# Reading the changes in a minibinder against a Streptomyces protein

The target is a DUF5753 domain-containing protein from an unclassified Streptomyces.

Target sequence: MEQLARASNKRGWWLNYEWAAKPEYADFITLESDATYIRTWQPLFLPGLLQTDDYLRALLGAGLKVHTPEAVDEMVAILQTRRKVIEEHGARFVAVIWEPALTAPMPSVKAHRDHLLHILNVAQRQNISVQVLPATEWEAAHMASHFVMFNFGPEPAPEAVAFDSATSTVIIEDFEEMATHAQIFEALGSAALTPAQSLIFLREHIASIPESEKEQ

Starting binder: RRRWHELTREERVEIHRRNYPGQPVPSEAGERLQVEMRTAIEAPLVRELLALWEEYQANRGEASAADFSRRYLALLDREDELFAEAERIVRALD

Predicted complex (target, then binder):
């Protein structure tokens, strides 16, 4: 029973940061690090696993909340380790992102543009897929809060569903609720551009950013 | 390694209590209420983002990207505040 969903000694590395270690966040990190397949819906924000160190620093610096340099450094270190699940361990990652969230020039035009270039780069990997849900599909975008689905084995049905925010994490264990989120994700994916169309959309959007705005 | 979905709620609660002694464990009803509250919070924020984004797109070339970014970040901060309030409500019900 020592292997029950508890992270291995090495996987509990974030628990060494007392001020950053929250029980709910530790549960999310454990699920994420063990996953073989990750699907996420993002109506308001870009997926954390697709963020760069520079983007996260820019976002934290532009927000209304004040962070100490040490807190920022630790949040970046956590992100660096989190990204390994898709960048080193090869977990399949599929993101459906609503067009307004993807195209919003935040926290700055420069940080946004550099972040989109990173997304184009990582989406070239066989295990990473990004789809854009057009802004006109706002009725589909209402269907749920952001969420992530995890798989740990070969079955296509999600084996955990989670919500993650700065202040809380909710993990859904009810089979019917998980099935509802899987249906929502399928509907969103069907309404979205294909991965290939989405990369074309991203390239065109990046090209449309005026040179004067790129310096901000 | 056992997968998360193979655990019963009782097993997850026991792992939580072992790893975080003395910290409260959300009830099953409280978890469901949190999901419902998150959905209720997100729907109006999606509409607000769409309105803000349409305003920016309609005025592109004249609108300040810096001003848009500031308003967008304020919307995201509002989301965090609403989720924190929802969590306090759920904890009070337990």
């Amino acid at each position: 029973m020592e292997q029950l969903a508890r992270a291995s000694n090495k996987r509990g590395w974030w628990l060494n940061y007392e001020w950053a270690a929250k029980p709910e966040y530790a549960d999310f990190i454990t699920l994420e690090s063990d996953a073989t397949y990750i699907r996420t819906w993002q109506p308001l924000f870009l997926p954390g696993l697709l963020q760069t160190d520079d983007y996260l620093r820019a976002l934290l610096g532009a927000g209304l909340k004040v962070h100490t340099p040490e807190a920022v450094d630790e949040m970046v270190a956590i992100l660096q380790t989190r990204r390994k699940v898709i960048e080193e361990h090869g977990a399949r990652f599929v993101a459906v992102i609503w067009e307004p969230a993807l195209t919003a020039p935040m926290p700055s035009v420069k940080a946004h543009r550099d972040h989109l270039l990173h997304i184009l780069n990582v989406a070239q990997r066989q295990n990473i897929s990004v789809q854009v849900l057009p802004a006109t599909e706002w009725e589909a975008a209402h269907m749920a809060s952001h969420f992530v689905m995890f798989n740990f084995g070969p079955e296509p049905a999600p084996e955990a569903v989670a919500f993650d925010s700065a202040t809380s994490t909710v993990i859904i264990e009810d089979f019917e609720e998980m099935a509802t989120h899987a249906q929502i994700f399928e509907a969103l994916g069907s309404a979205a551009l294909t991965p290939a169309q989405s990369l074309i959309f991203l390239r065109e959007h990046i090209a449309s950013i005026p040179e004067s705005e790129k310096e901000q | 390694r056992r997968r998360w979905h193979e655990l019963t709620r009782e097993e997850r609660v026991e792992i939580h209590r072992r790893n975080y002694p003395g910290q409260p464990v959300p009830s099953e009803a409280g978890e469901r209420l949190q999901v419902e509250m998150r959905t209720a919070i997100e729907a109006p924020l999606v509409r607000e983002l769409l309105a803000l984004w349409e305003e920016y797109q309609a005025n592109r070339g004249e609108a300040s990207a810096a001003d848009f970014s500031r308003r967008y970040l304020a919307l995201l901060d509002r989301e965090d505040e609403l989720f924190a309030e929802a969590e306090r409500i759920v904890r009070a019900l337990d």

All structures and binding effects here are computed, and only experiments could confirm them.

## Round 1: Y20W, R60S, D77Y

Together, Y20W, R60S and D77Y rank worse than the starting binder in the prediction and are dropped. W20 reaches target A182, and Y77 hydrogen-bonds to the backbone of target L59. However, S60 gives up the arginine's bonds to target S208, the binder shifts, and its W53 loses a bond to target T103. These losses may outweigh the gains, though no single change can be blamed.

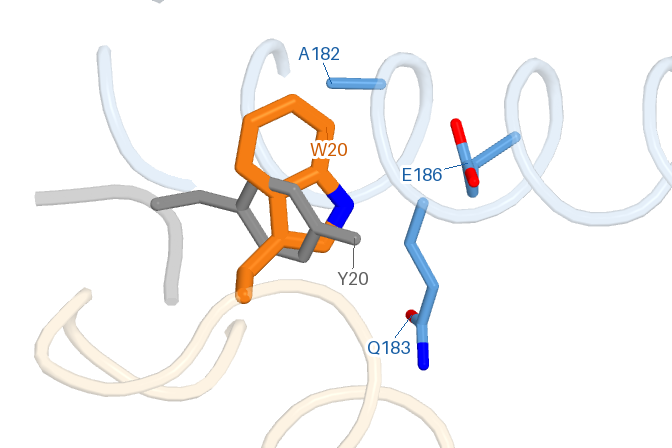
Y20W near target A182, Q183 and E186, with the old binder overlaid on the new pose, the old side chain gray, the new orange and target residues blue. Dashes in these pictures mark polar contacts in a single prediction; some don't hold up in repeat predictions, and the text doesn't count them.

## Round 2: L50I, Y56L

With L50I and Y56L, predicted affinity falls sharply, so the starting design stays. In binder helix 2, L50 lay against target W98 and W138, and Y56 against target P105. The variant cannot be placed reliably, so its contacts are unknown. Isoleucine branches closer to the backbone than leucine and might fit the tryptophans poorly.

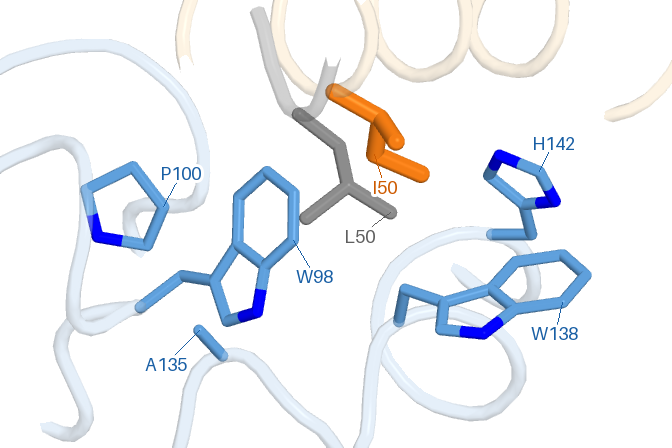
L50I with target W98, P100, W138 and H142.

## Round 3: E87D

E87D comes out far ahead in the prediction and becomes the best design so far. In binder helix 3, E87 sat near target E24, another negative charge. The shorter aspartate has no lasting partner here, so the gain plausibly comes from relieving repulsion. Binder Y72 also gains contact with target L44, and binder D77 bonds to the backbone of target L64.

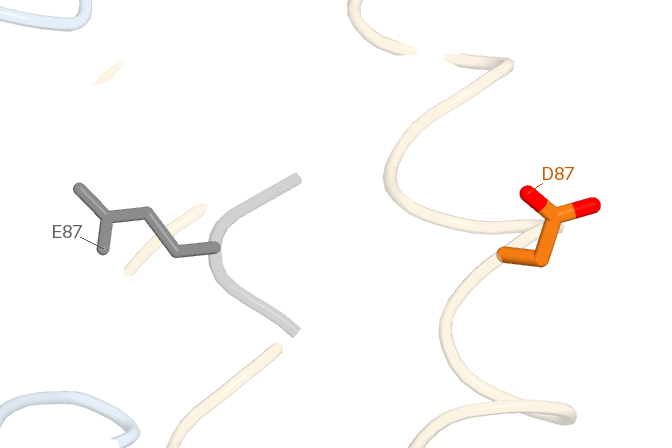
E87D with the old binder overlaid on the new pose and no target residue near enough to draw.

## Round 4: R1M

R1M is expected to hurt binding and is discarded. Neither residue at the binder's tip holds a stable contact, and a few interactions even appear elsewhere. The contacts do not explain the decline.

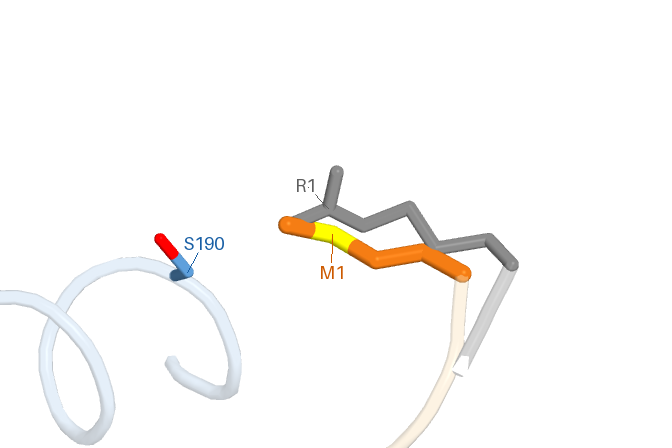
R1M with target S190.

## Round 5: H16F, E42Q, Y56E

The combination of H16F, E42Q and Y56E underperforms badly in silico and is set aside. F16 adds target Q183 to its contact with A179. In helix 2, Q42 stays beside target S145 but loses the glutamate's hydrogen bond to it. E56 still meets target P105, offering a charge where a ring lay against the proline. Either of the last two could be costly.

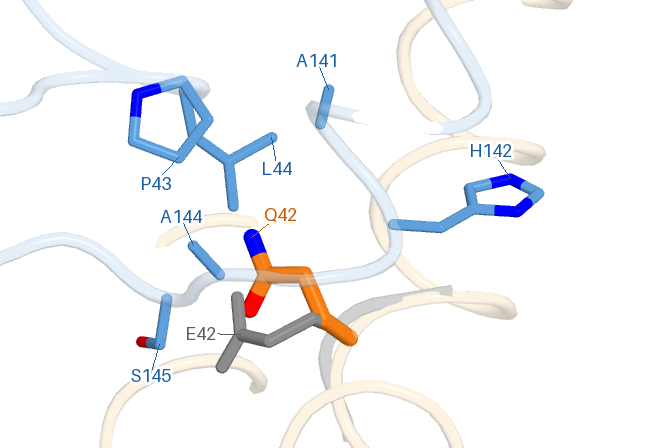
E42Q with target L44, H142, A144 and S145.

## Round 6: L50I, Y56F

Pairing L50I with Y56F ranks far worse computationally, and neither is kept. The binder's contacts through L50 to target W98 and through Y56 to target P105 give way to an uncertain placement. Since phenylalanine preserves the ring, suspicion falls on L50I, shared with round 2, although it is not tested alone.

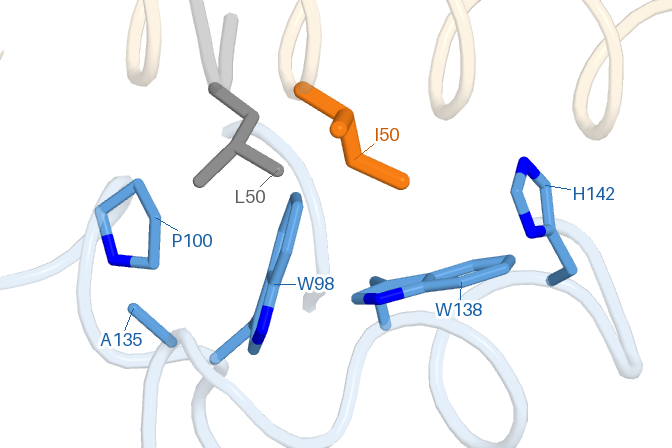
L50I with target W98, P100, A135 and W138.

## Round 7: Y56K, F68L

Y56K with F68L comes out behind in the prediction, leaving the round 3 design in place. Both original rings rested on target P105. K56 instead bonds to the backbone of target T103, while L68 only grazes P105 and leaves target A104. Binder W53 also loses its bond to T103. Proline stacks well against aromatic rings, so removing both probably weakens this patch.

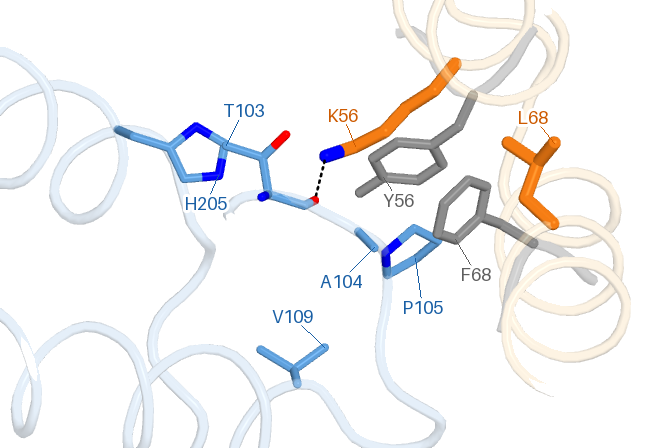
Y56K and F68L with target T103, A104 and P105.

## Round 8: N19D, R47L, Y72H

Predicted affinity rises with N19D, R47L and Y72H, and all three are carried forward. R47 in helix 2 only brushed target W138, whereas L47 settles against target H142, a reasonable neighbour for a nonpolar side chain. In helix 3, H72 preserves the tyrosine's bond to the backbone of target L44 and gains target F45, while losing contact with M106. D19 has no stable partner, and binder R9 gains a salt bridge to target E173. The credit cannot be divided.

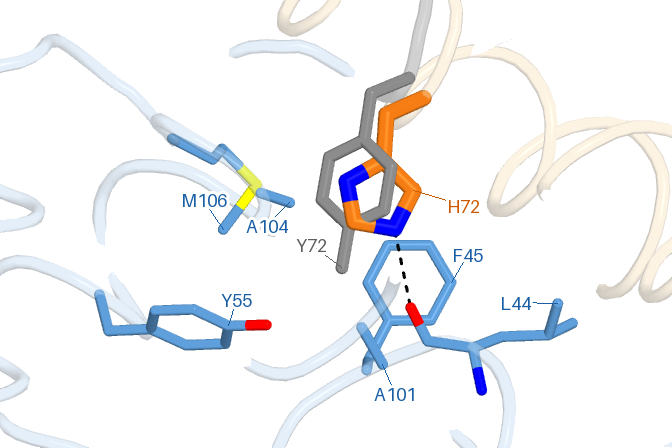
Y72H with target L44, F45, A104 and M106.

## Round 9: R1Q, R3F, R38Q

R1Q, R3F and R38Q leave the computed ranking about level and are not adopted. Q1 is free of the target, and F3 touches target D34 as the arginine did. Q38 retains target F163 but loses V170 and the bond to S168. New contacts from binder L75 and L76 to target L44 may compensate.

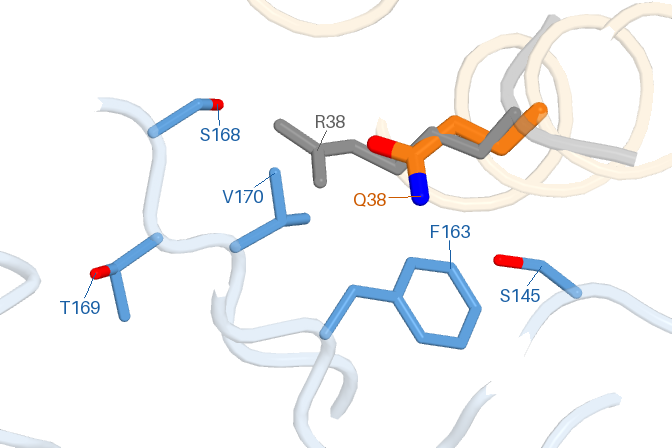
R38Q with target F163, S168 and V170.

## Round 10: R18F, Q23M, W53V

The set R18F, Q23M and W53V ranks worse in the prediction and is left behind. Binder positions 18 and 23 have little contact before or after. W53 spanned target E99, P100 and A135 and bonded to T103, but the small valine reaches only P100 and A104. The binder shifts, and its W4 loses target D27 and T30. Removing the large ring is the likeliest cause.

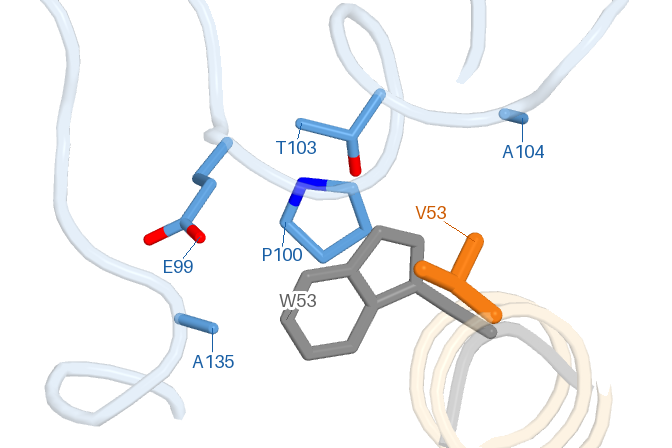
W53V with target E99, P100, T103, A104 and A135.

## Round 11: R60P

R60P makes little difference to predicted affinity, so R60 stays. By now this binder loop residue only skims target S208 and I209, and proline makes no lasting contact. There seems to be little here to lose.

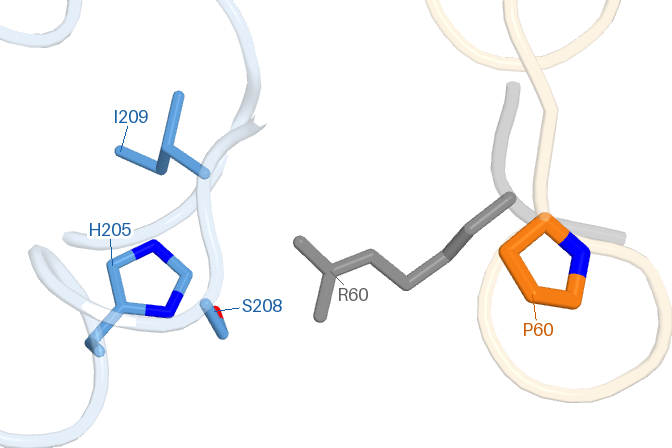
R60P with target H205, S208 and I209.

## Round 12: R38L, D80Q

R38L plus D80Q roughly ties with the best design so far in silico and is not retained. L38 covers target F163 and V170 as the arginine did, losing the bond to target S168 while its backbone bonds to target S145. Q80, like the aspartate, touches target T167. Together with round 9, this suggests that position 38 can do without its charge.

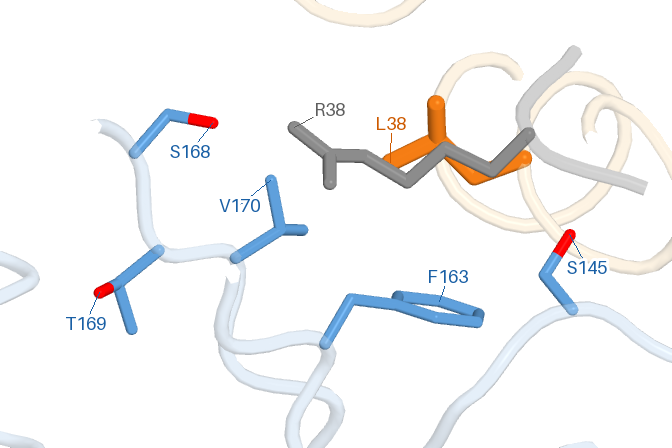
R38L with target S145, F163, S168 and V170.

## Round 13: E31K, T39Q

E31K and T39Q are expected to help, and both enter the best design so far. In helix 2, E31 bonded to the backbone of target E173 and D174, placing one acid beside two others. K31 lies along target V170 and I172 and bonds to the backbone of I171. Its positive charge probably suits this acidic neighbourhood, and binder E28 also ceases to crowd D174. Position 39 makes only faint contact before and after, but its contribution cannot be separated.

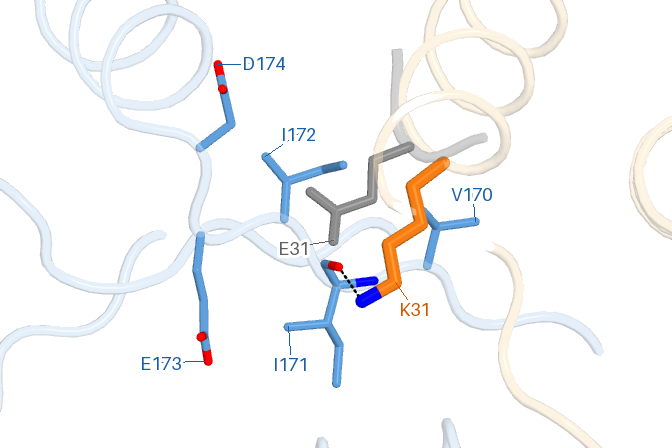
E31K with target V170, I171, I172, E173 and D174.

## Round 14: S69I

Predicted affinity holds about steady with S69I, which is not kept. Serine in helix 3 touched target M106 and bonded to the backbone of P107. Isoleucine trades these for contact with target P105, P107 and S108, apparently an even exchange.

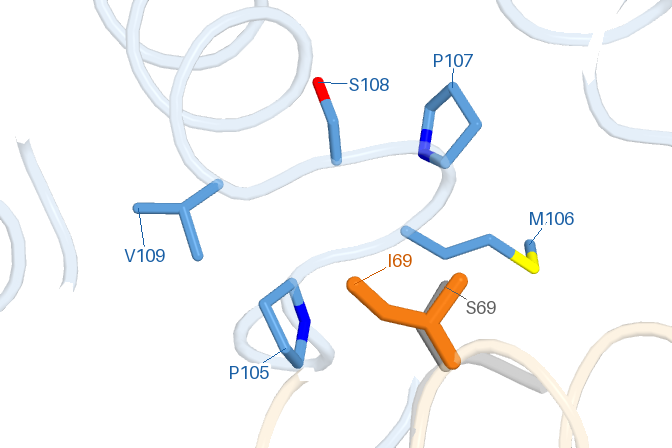
S69I with target P105, M106, P107 and S108.

## Round 15: P26L

P26L is computed to be roughly neutral, and the proline remains. This binder loop position goes from grazing target E24 to having no stable partner, so the leucine's nonpolar surface seems to go unused.

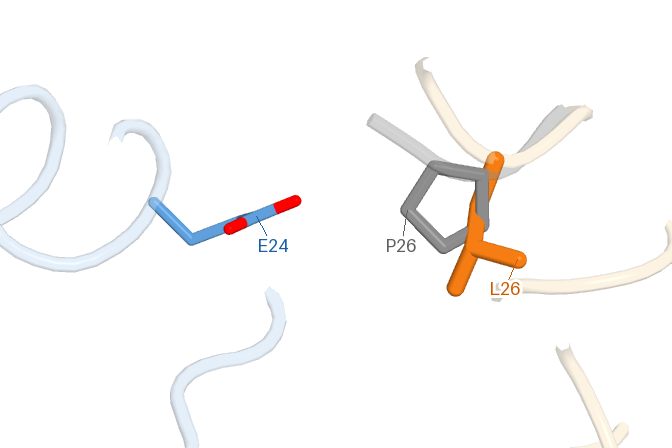
P26L with target E24.

## Round 16: R2K

R2K neither helps nor hurts appreciably in the prediction and is not taken up. It preserves the positive charge near the binder's tip, where neither side chain engages the target consistently.

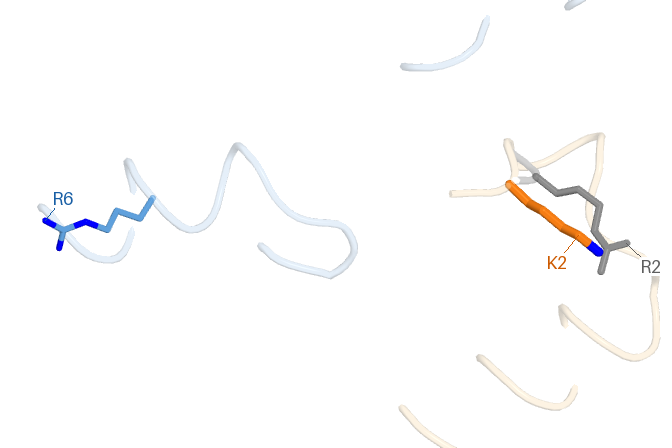
R2K with target R6.

## The resulting design

The best design overall comes from round 13 and carries N19D, E31K, T39Q, R47L, Y72H and E87D. It ranks far better than the start in the prediction, with a confidently modelled interface.

Final binder: RRRWHELTREERVEIHRRDYPGQPVPSEAGKRLQVEMRQAIEAPLVLELLALWEEYQANRGEASAADFSRRHLALLDREDELFAEADRIVRALD

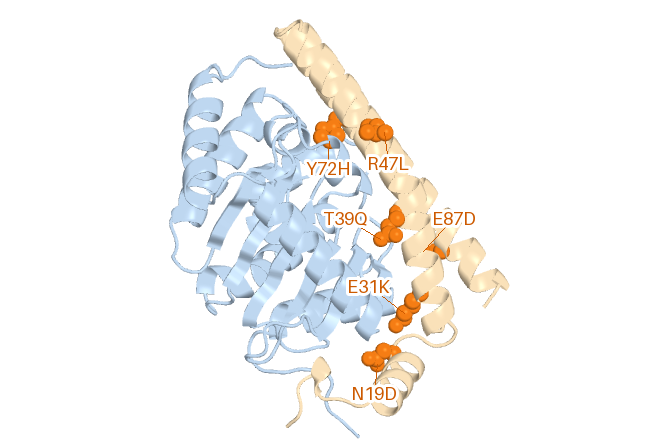
The final complex, with the target pale blue, the binder pale orange and side chains that differ from the start as orange spheres.

## What this target wants

The predictions favor a largely nonpolar face on binder helices 2 and 3. Binder V46, L47, L49 and L50 cover target L44, W98, P100, W138 and H142, while binder L73, L75 and L76 meet target L44, F45 and M106. They also favor large rings at binder W53, Y56 and F68, along target P100 to P105. Designs that replace these rings or carry L50I all fall behind, though always with several changes at once.

Hydrogen bonds supplement this face: binder E42 to target S145 and H146, binder H72 to the backbone of target L44, and binder D80 to target S165 and T167. Binder positions 2, 26, 38, 60 and 69 tolerate the replacements tried, apart from an unresolved role for R60S.

Finally, the predictions favor keeping the binder's negative charges away from target E24, E173 and D174. Aspartate over glutamate at binder position 87 is the clearest single gain, and lysine at position 31 fits the same pattern.